The binder covers a largely helical surface of its target, a predicted Fe-Mo cluster-binding protein of the NifX family from Negativicutes. Exposed hydrophobic side chains lie among charged and polar ones, with loops at the edges. The binder is an antibody Fv. All structures and binding effects here come from computation rather than measurement.

Target sequence: MSYKVAISSTDGKVVNQHFGHTEKFLIVQVDEKKEYRFLEDRSIESPCNAGGHDEWALEKAVLAVSDCRYVLCAQIGGGAGRVLEIHGIQAITIRDFIENAMKKIIAYDAKQNKLKVKAEPVL

Starting binder: VH: EVQLVESGGGLVQPGGSLRLSCAASGYTFSDYPMHWVRQAPGKGLEWIGGIGPKRGSTIFSPKFKGRFTISADTSKNTAYLQMNSLRAEDTAVYYCARSFSLMALDYWGQGTLVTVSS VL: DIQMTQSPSSLSASVGDRVTITCRASSSSPYNVVHWYQQKPGKAPKLLIYSTSRLYSGVPSRFSGSRSGTDFTLTISSLQPEDFATYYCQQFDASTMTATFGQGTKVEIK

Backbone model:
């Protein structure tokens, strides 16, 4: 199955940005063959906007990645991480080149699918 | 136990004003936005607006902006809906509802009836 | 200002039936979410499904939600007697910071 990954990056090369400072997510799609491609950029007002003037900024950020299985960022606060989790979005803290990070996430996701199949509910 | 209790409904004449209260208990009030939703008799749900509890920032349906205002008093764990220039079509049951995330409204009060009639 | 068109407006079904209710957004947005609520007469709505497909705590697993493009779907896999109610979708649009409910679907016993 295909799935999406949102990436907090300033330069499109490295996962290097705090989730709360992200003004643009790079959206990557992973296909059934475990290959990935960039889809789009999604612009938002930063959740941790200077001075904290937009009380609703976190909701805007979470919505912008709401179709993603993973969010890759260098750092994330506990509150934002919890909000992502309740919406079924896993935040992964990683500081690496995007290419390397994507290899790691694809491998990680493949392991999670094996665990889900083995834990299939008894009817 | 999370509880939301609306109060302040009643009969009011067209052009009048009314303030509704939503008293919250059983959770940390400042952690969750509060929203107002109404339902005219026999009709569907209509979102009015909401308030962020920490800064008091409001969001509104364009239909109600200007006539209705939303406020909160954190020391009383209470949100308010001030309704002005009321019309017959504002007759409805008014609910407050807590949002736990992305305006998913997980706890609702039982509602308070507002009737706008001459 | 996004409009949500909910269909059907009512349906009749028997216990055990598979029931499908659809909300269509008036414009496409790749990251809109929809929440689903159940309401019984004289009662406040109850949250069933949030963020398009996530089951709220305590809600039976026969309820599920999905999306295809601008179409959002609530499915009841095997209708139970307690499921006769009115169902509402609710969209949240972060670009305008607004929410909109669908018009409702009344599920009645056949």
């Amino acid at each position: 199955m295909s799935y999406k990954v949102a990436i907090s990056s300033t330069d499109g090369k490295v996962v290097n940005q705090h989730f709360g400072h992200t003004e643009k997510f790079l959206i990557v799609q992973v296909d059934e063959k475990k290959e990935y491609r960039f889809l789009e950029d999604r612009s938002i007002e930063s959740p941790c906007n200077a001075g904290g003037h937009d009380e609703w900024a976190l909701e805007k950020a979470v919505l912008a990645v709401s179709d993603c299985r993973y969010v890759l960022c260098a750092q994330i606060g506990g509150g934002a991480g919890r909000v992502l989790e309740i919406h079924g979005i896993q935040a992964i803290t990683i500081r690496d080149f995007i290419e390397n990070a994507m290899k790691k996430i694809i491998a990680y996701d493949a392991k999670q699918n094996k665990l889900k199949v083995k834990a299939e509910p008894v009817l | 136990e999370v509880q939301l209790v609306e109060s302040g409904g009643g009969l009011v004449q067209p052009g009048g004003s009314l303030r509704l209260s939503c008293a919250a208990s059983g959770y940390t009030f400042s952690d969750y936005p509060m929203h107002w939703v109404r339902q005219a008799p026999g009709k569907g749900l209509e979102w009015i607006g909401g308030i962020g509890p920490k800064r008091g920032s409001t969001i509104f349906s364009p239909k109600f902006k200007g006539r209705f205002t939303i406020s909160a008093d954190t020391s009383k764990n209470t949100a308010y809906l001030q309704m002005n220039s009321l019309r017959a079509e504002d007759t409805a049951v008014y609910y407050c509802a807590r949002s736990f995330s992305l305006m998913a409204l997980d706890y609702w009060g039982q509602g308070t009836l507002v009737t706008v009639s001459s | 200002d996004i409009q949500m068109t909910q269909s059907p407006s009512s349906l009749s079904a028997s216990v055990g039936d598979r029931v499908t209710i659809t909300c269509r957004a008036s414009s496409s947005s790749p990251y809109n979410v929809v929440h689903w609520y159940q309401q019984k007469p004289g009662k406040a709505p109850k949250l069933l499904i949030y963020s398009t497909s996530r089951l709220y705590s305590g809600v039976p697993s026969r309820f599920s939600g999905s999306r295809s493009g601008t179409d959002f779907t609530l499915t009841i896999s095997s209708l139970q007697p307690e499921d006769f109610a009115t169902y509402y979708c609710q969209q949240f649009d972060a670009s305008t910071m607004t929410a909109t409910f669908g018009q409702g679907t009344k599920v009645e016993i056949k």

Binder residues are marked HC (heavy chain) or LC (light chain) and numbered sequentially along each chain. Unmarked residues belong to the target.

## Candidate 1: LC Y31A

Versus the starting design, LC Y31A is predicted to bind better. In CDR-L1, LC Tyr31 lies against target Arg42, Leu63 and Ala64, whereas alanine makes no lasting contact. The lost contacts do not explain the gain, but they appear dispensable. This candidate becomes the current lead.

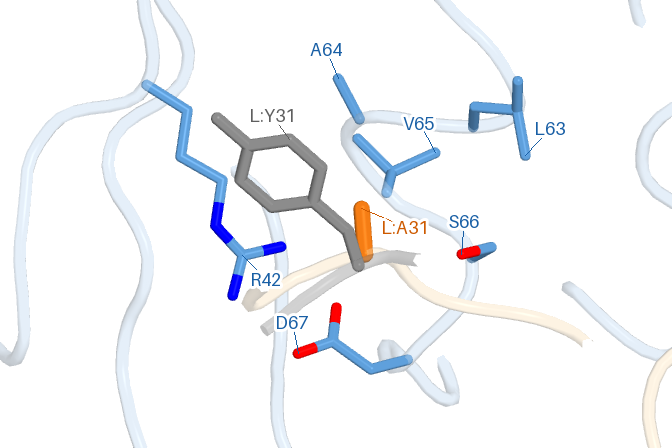
LC Y31A is shown with the old side chain in gray, the new one in orange, and target residues including Arg42, Leu63 and Ala64 in blue. In every panel, a dashed line is a polar contact in that particular model; the text counts only contacts that most of the models share.

## Candidate 2: HC S101F

If HC S101F is built into the current lead, the target is expected to find it a far looser partner. HC Ser101 in CDR-H3 rests against target His87 and hydrogen-bonds to it. With phenylalanine, the complex cannot be modelled reliably. The ring lacks serine's hydroxyl and probably crowds the histidine, and the edit is dropped.

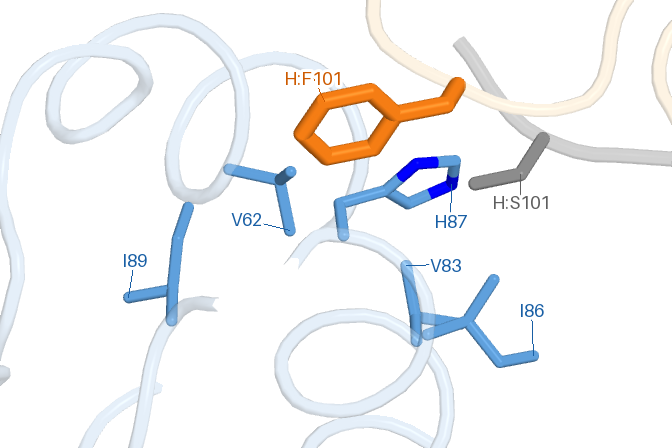
HC S101F is shown near target Val62, Ile86 and His87.

## Candidate 3: HC P53G and S57G

Assuming the binder acquires HC P53G and S57G, the complex is predicted to be about as stable as before. In CDR-H2, HC Gly53 gains a backbone hydrogen bond to target Glu55, which proline only grazes. HC Gly57 keeps the backbone bonds to Glu55 and Trp56 but loses serine's side-chain bond to Glu55. Elsewhere, LC Tyr50 loses its packing against His87. Gains and losses may cancel, and the lead stays unchanged.

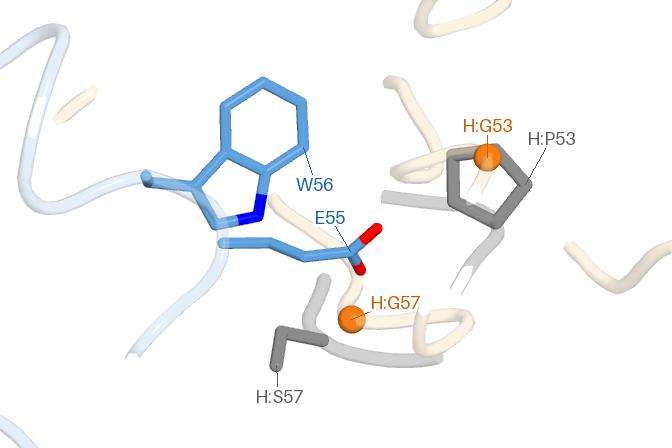
HC P53G and S57G are shown with target Glu55 and Trp56.

## Candidate 4: HC P33D and LC N32D

Versus the current lead, HC P33D with LC N32D is computed to bind worse. HC Asp33 in CDR-H1 still meets target Trp56, as proline does, but brings a negative charge close to Glu59. Trp56 also loses its packing with HC His35 and its backbone bond with HC Ser57. LC position 32 stays peripheral. Charge repulsion is a plausible cause, though neither edit is tested alone. Both are dropped.

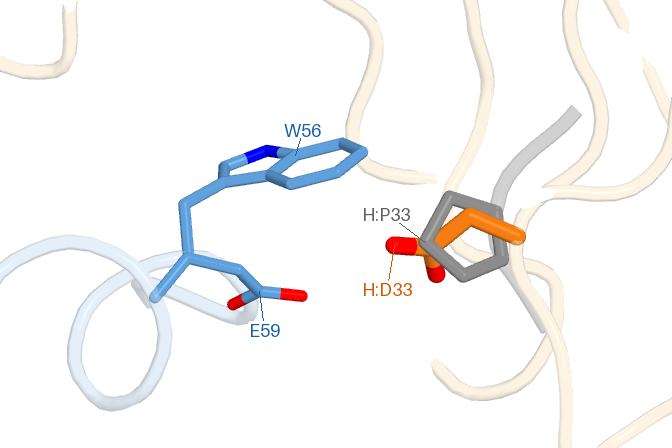
HC P33D is shown with target Trp56 and Glu59.

## Candidate 5: HC T58A and I59L

If HC T58A and I59L are introduced, the target is expected to find the binder an essentially unchanged partner. In CDR-H2, alanine gives up threonine's faint contact with target Trp56, while leucine packs against the ring as isoleucine does. HC His35 loses its contact with that ring. Either aliphatic side chain seems to suit the tryptophan, and neither edit is kept.

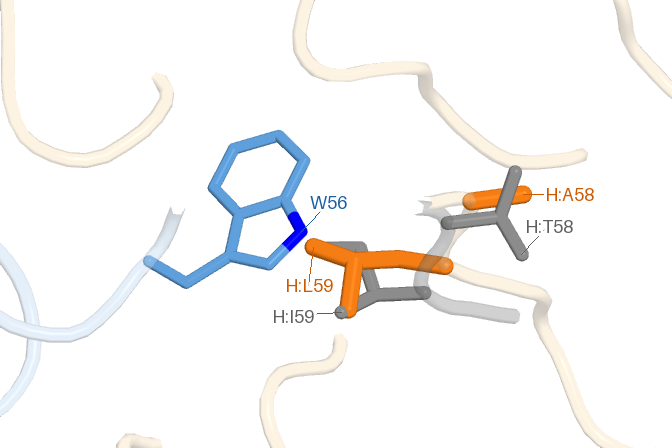
HC T58A and I59L are shown beside target Trp56.

## Candidate 6: LC S51L

Assuming the binder acquires LC S51L, the predicted complex is far less stable. LC Ser51 in CDR-L2 both touches and hydrogen-bonds to target His87, and the leucine variant yields no dependable binding geometry. As at HC position 101, a larger nonpolar group probably cannot replace a small hydroxyl beside this histidine. Serine stays.

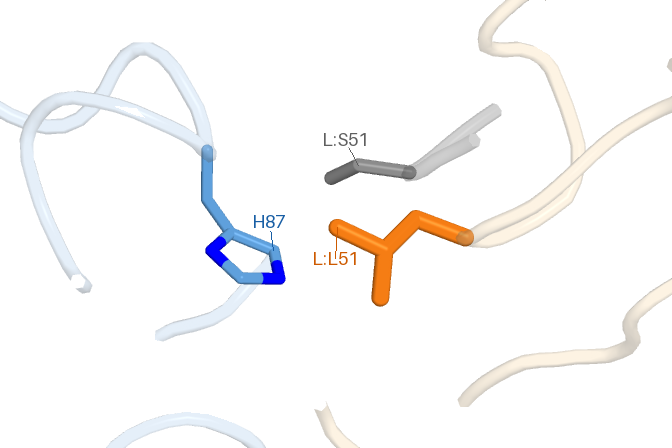
LC S51L is shown beside target His87.

## Candidate 7: LC A31Y and F92Q

Versus the current lead, LC A31Y with F92Q is predicted to bind better. The restored tyrosine lies against target Arg42 and Ala64, and LC Gln92 in CDR-L3 packs against Leu63, as phenylalanine does. Both edits carry forward.

The new lead differs from the start only by LC F92Q, so that edit accounts for its advantage over the start. A flexible, polar side chain may fit better here, but the contacts do not show why.

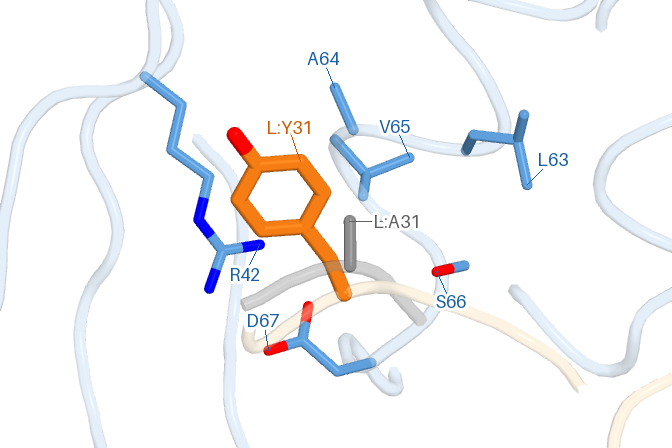
LC A31Y is shown near target Arg42, Leu63 and Ala64.

## Candidate 8: LC Y50H

If LC Y50H is engineered into the lead, the target is expected to find it a looser partner. The framework residue LC Tyr50 packs against target Ile86 and hydrogen-bonds to its backbone. Histidine only brushes Ile86 and His87, and LC Ser51 loses its packing with His87. The shorter side chain probably cannot span the gap, so tyrosine stays.

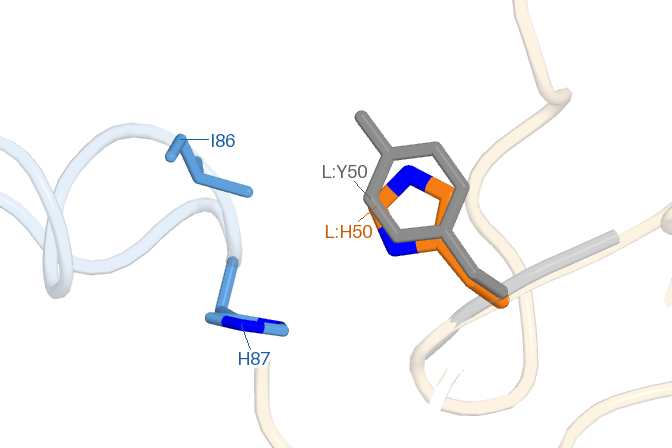
LC Y50H is shown with target Ile86 and His87.

## Candidate 9: HC R55K and LC A94L

Assuming the binder acquires HC R55K and LC A94L, the modelled complex is about as stable as before. In CDR-H2, lysine keeps arginine's hydrogen bonds to target Gly52 and Glu55 but no longer packs against Gly52. In CDR-L3, leucine extends alanine's contact with Leu63 to Lys60 and Ala64. The wider contact brings no net gain in this pairing, and neither edit is kept.

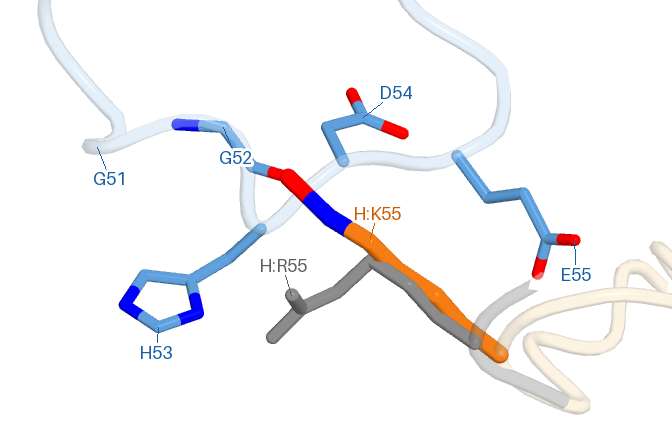
HC R55K is shown along target residues Gly51 to Glu55.

## Candidate 10: HC I59F and LC R54T

Versus the current lead, HC I59F with LC R54T is predicted to bind far worse. In the lead, HC Ile59 meets target Trp56, while LC Arg54 in CDR-L2 lies along Ile86 and His87 and bonds to the Ile86 backbone. The variant has no trustworthy bound structure. Threonine may be too short or phenylalanine too bulky, but their effects cannot be separated. Both are dropped.

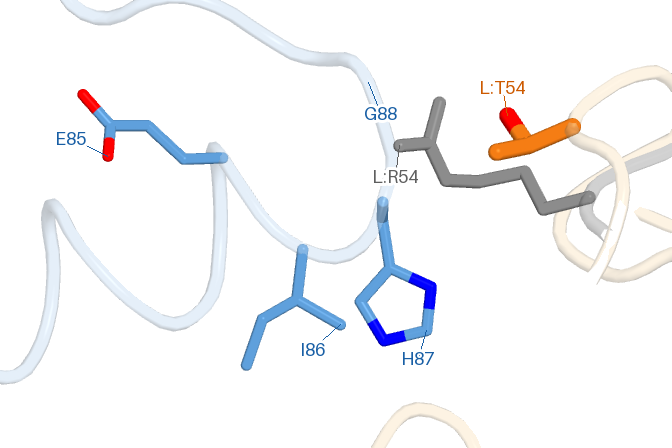
LC R54T is shown with target Glu85, Ile86, His87 and Gly88.

## Candidate 11: LC N32L and V33L

If LC N32L and V33L are introduced, the target is expected to find the binder a tighter partner. In CDR-L1, LC position 32 only skims target Ser66 before and after. LC Leu33 keeps valine's contact with Ser66 and also reaches Leu63. This added hydrophobic packing is the likelier explanation, although no variant isolates it. Both edits enter the current lead.

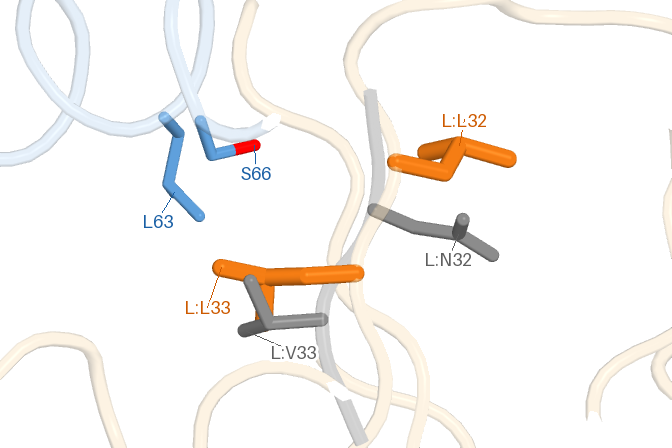
LC N32L and V33L are shown with target Leu63 and Ser66.

## Candidate 12: HC L102V and LC A94L

Assuming the binder acquires HC L102V and LC A94L, the complex is predicted to be less stable. In CDR-H3, valine retains leucine's backbone bond to target Glu59 and its packing with Glu59, Val62, Leu63 and His87. LC Leu94 again adds Lys60 and Ala64. These contacts do not explain the loss, though the shorter valine may fill its site less well. Neither edit is kept.

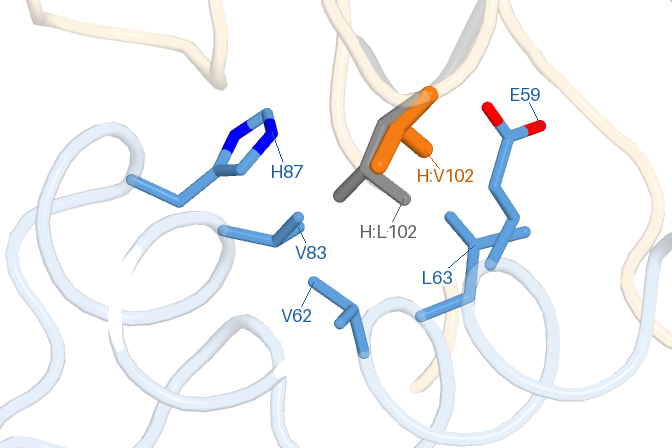
HC L102V is shown among target Glu59, Val62, Leu63 and His87.

## Candidate 13: HC R55K and F100L

Versus the current lead, HC R55K with F100L is computed to bind worse. In this lead, HC Arg55 bonds to the backbones of target Gly52 and His53 and rests against His53. Lysine keeps only the Glu55 contacts. HC Leu100 in CDR-H3 packs against Ile86, which phenylalanine hardly reaches. Losing arginine's broad hydrogen-bonding group may outweigh that gain, though either edit could contribute. The lead stands.

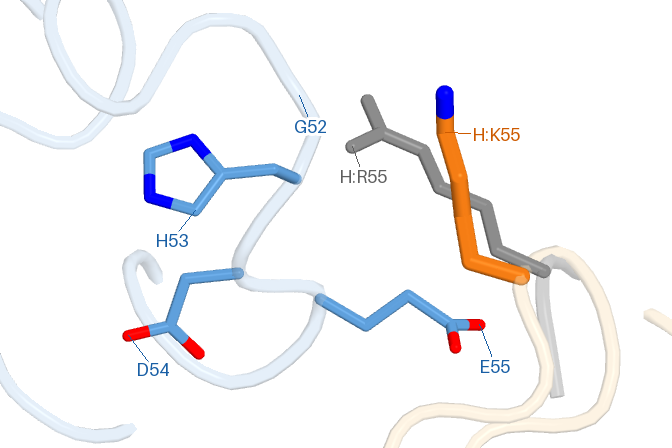
HC R55K is shown with target Gly52, His53, Asp54 and Glu55.

## Candidate 14: HC M103A and LC A94L

If HC M103A and LC A94L are built in, the target is expected to find the binder a looser partner. HC Met103 in CDR-H3 only grazes target Glu59, and alanine makes no lasting contact. LC Leu94 widens its contacts as before, but LC Met97 loses its packing with Trp56. HC Met103 may support the neighbouring loops, though this pair cannot establish that. Both edits are dropped.

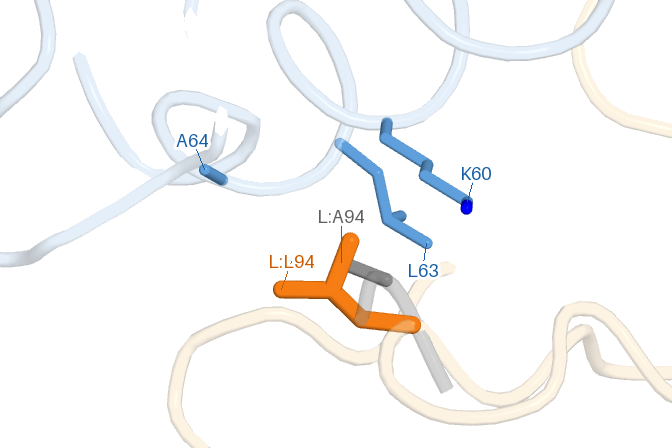
LC A94L is shown with target Lys60, Leu63 and Ala64.

## Candidate 15: LC Y31D and L33T

Assuming the binder acquires LC Y31D and L33T, the predicted complex is less stable. LC Tyr31 has no persistent target contact in this lead, and aspartate gains a backbone hydrogen bond to target Ser66. LC Thr33 keeps leucine's contact with Ser66 but loses Leu63. This fits a role for hydrophobic reach at LC position 33, although the new charge may also matter. Neither edit is kept.

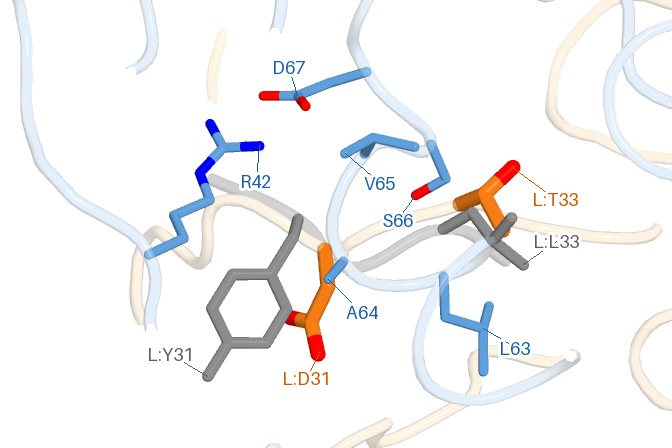
LC Y31D and L33T are shown near target Arg42, Leu63 and Ser66.

## The resulting design

The best design is candidate 11, which differs from the start by LC N32L, V33L and F92Q. It is predicted to bind far better than the start, with moderate confidence in the modelled interface.

Final binder: VH: EVQLVESGGGLVQPGGSLRLSCAASGYTFSDYPMHWVRQAPGKGLEWIGGIGPKRGSTIFSPKFKGRFTISADTSKNTAYLQMNSLRAEDTAVYYCARSFSLMALDYWGQGTLVTVSS VL: DIQMTQSPSSLSASVGDRVTITCRASSSSPYLLVHWYQQKPGKAPKLLIYSTSRLYSGVPSRFSGSRSGTDFTLTISSLQPEDFATYYCQQQDASTMTATFGQGTKVEIK

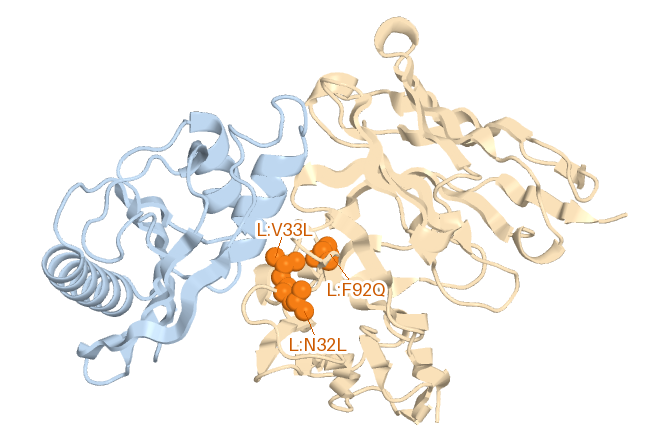
The whole final complex is shown with the target in pale blue, the binder in pale orange, and side chains that differ from the start as orange spheres.

The predictions favor small hydrogen-bonding side chains beside target His87, supplied by HC Ser101 and LC Ser51, and the long reach of LC Tyr50 and probably LC Arg54 toward Ile86. Around Leu63, they favor leucines at HC 102 and LC 33, along with glutamine at LC 92. Trp56 sits against HC Pro33, HC His35, LC Met97 and an aliphatic residue at HC 59. The CDR-H2 backbone holds Glu55, while HC Arg55 bonds to the adjoining target loop.

They most clearly disfavor bulky nonpolar replacements for the serines at His87, and they also disfavor histidine at LC 50. Paired edits suggest avoiding negative charge near Glu59 and shorter side chains at HC 102, HC 103, LC 33 and LC 54. Extra contact alone, as with LC Leu94, does not ensure better predicted binding.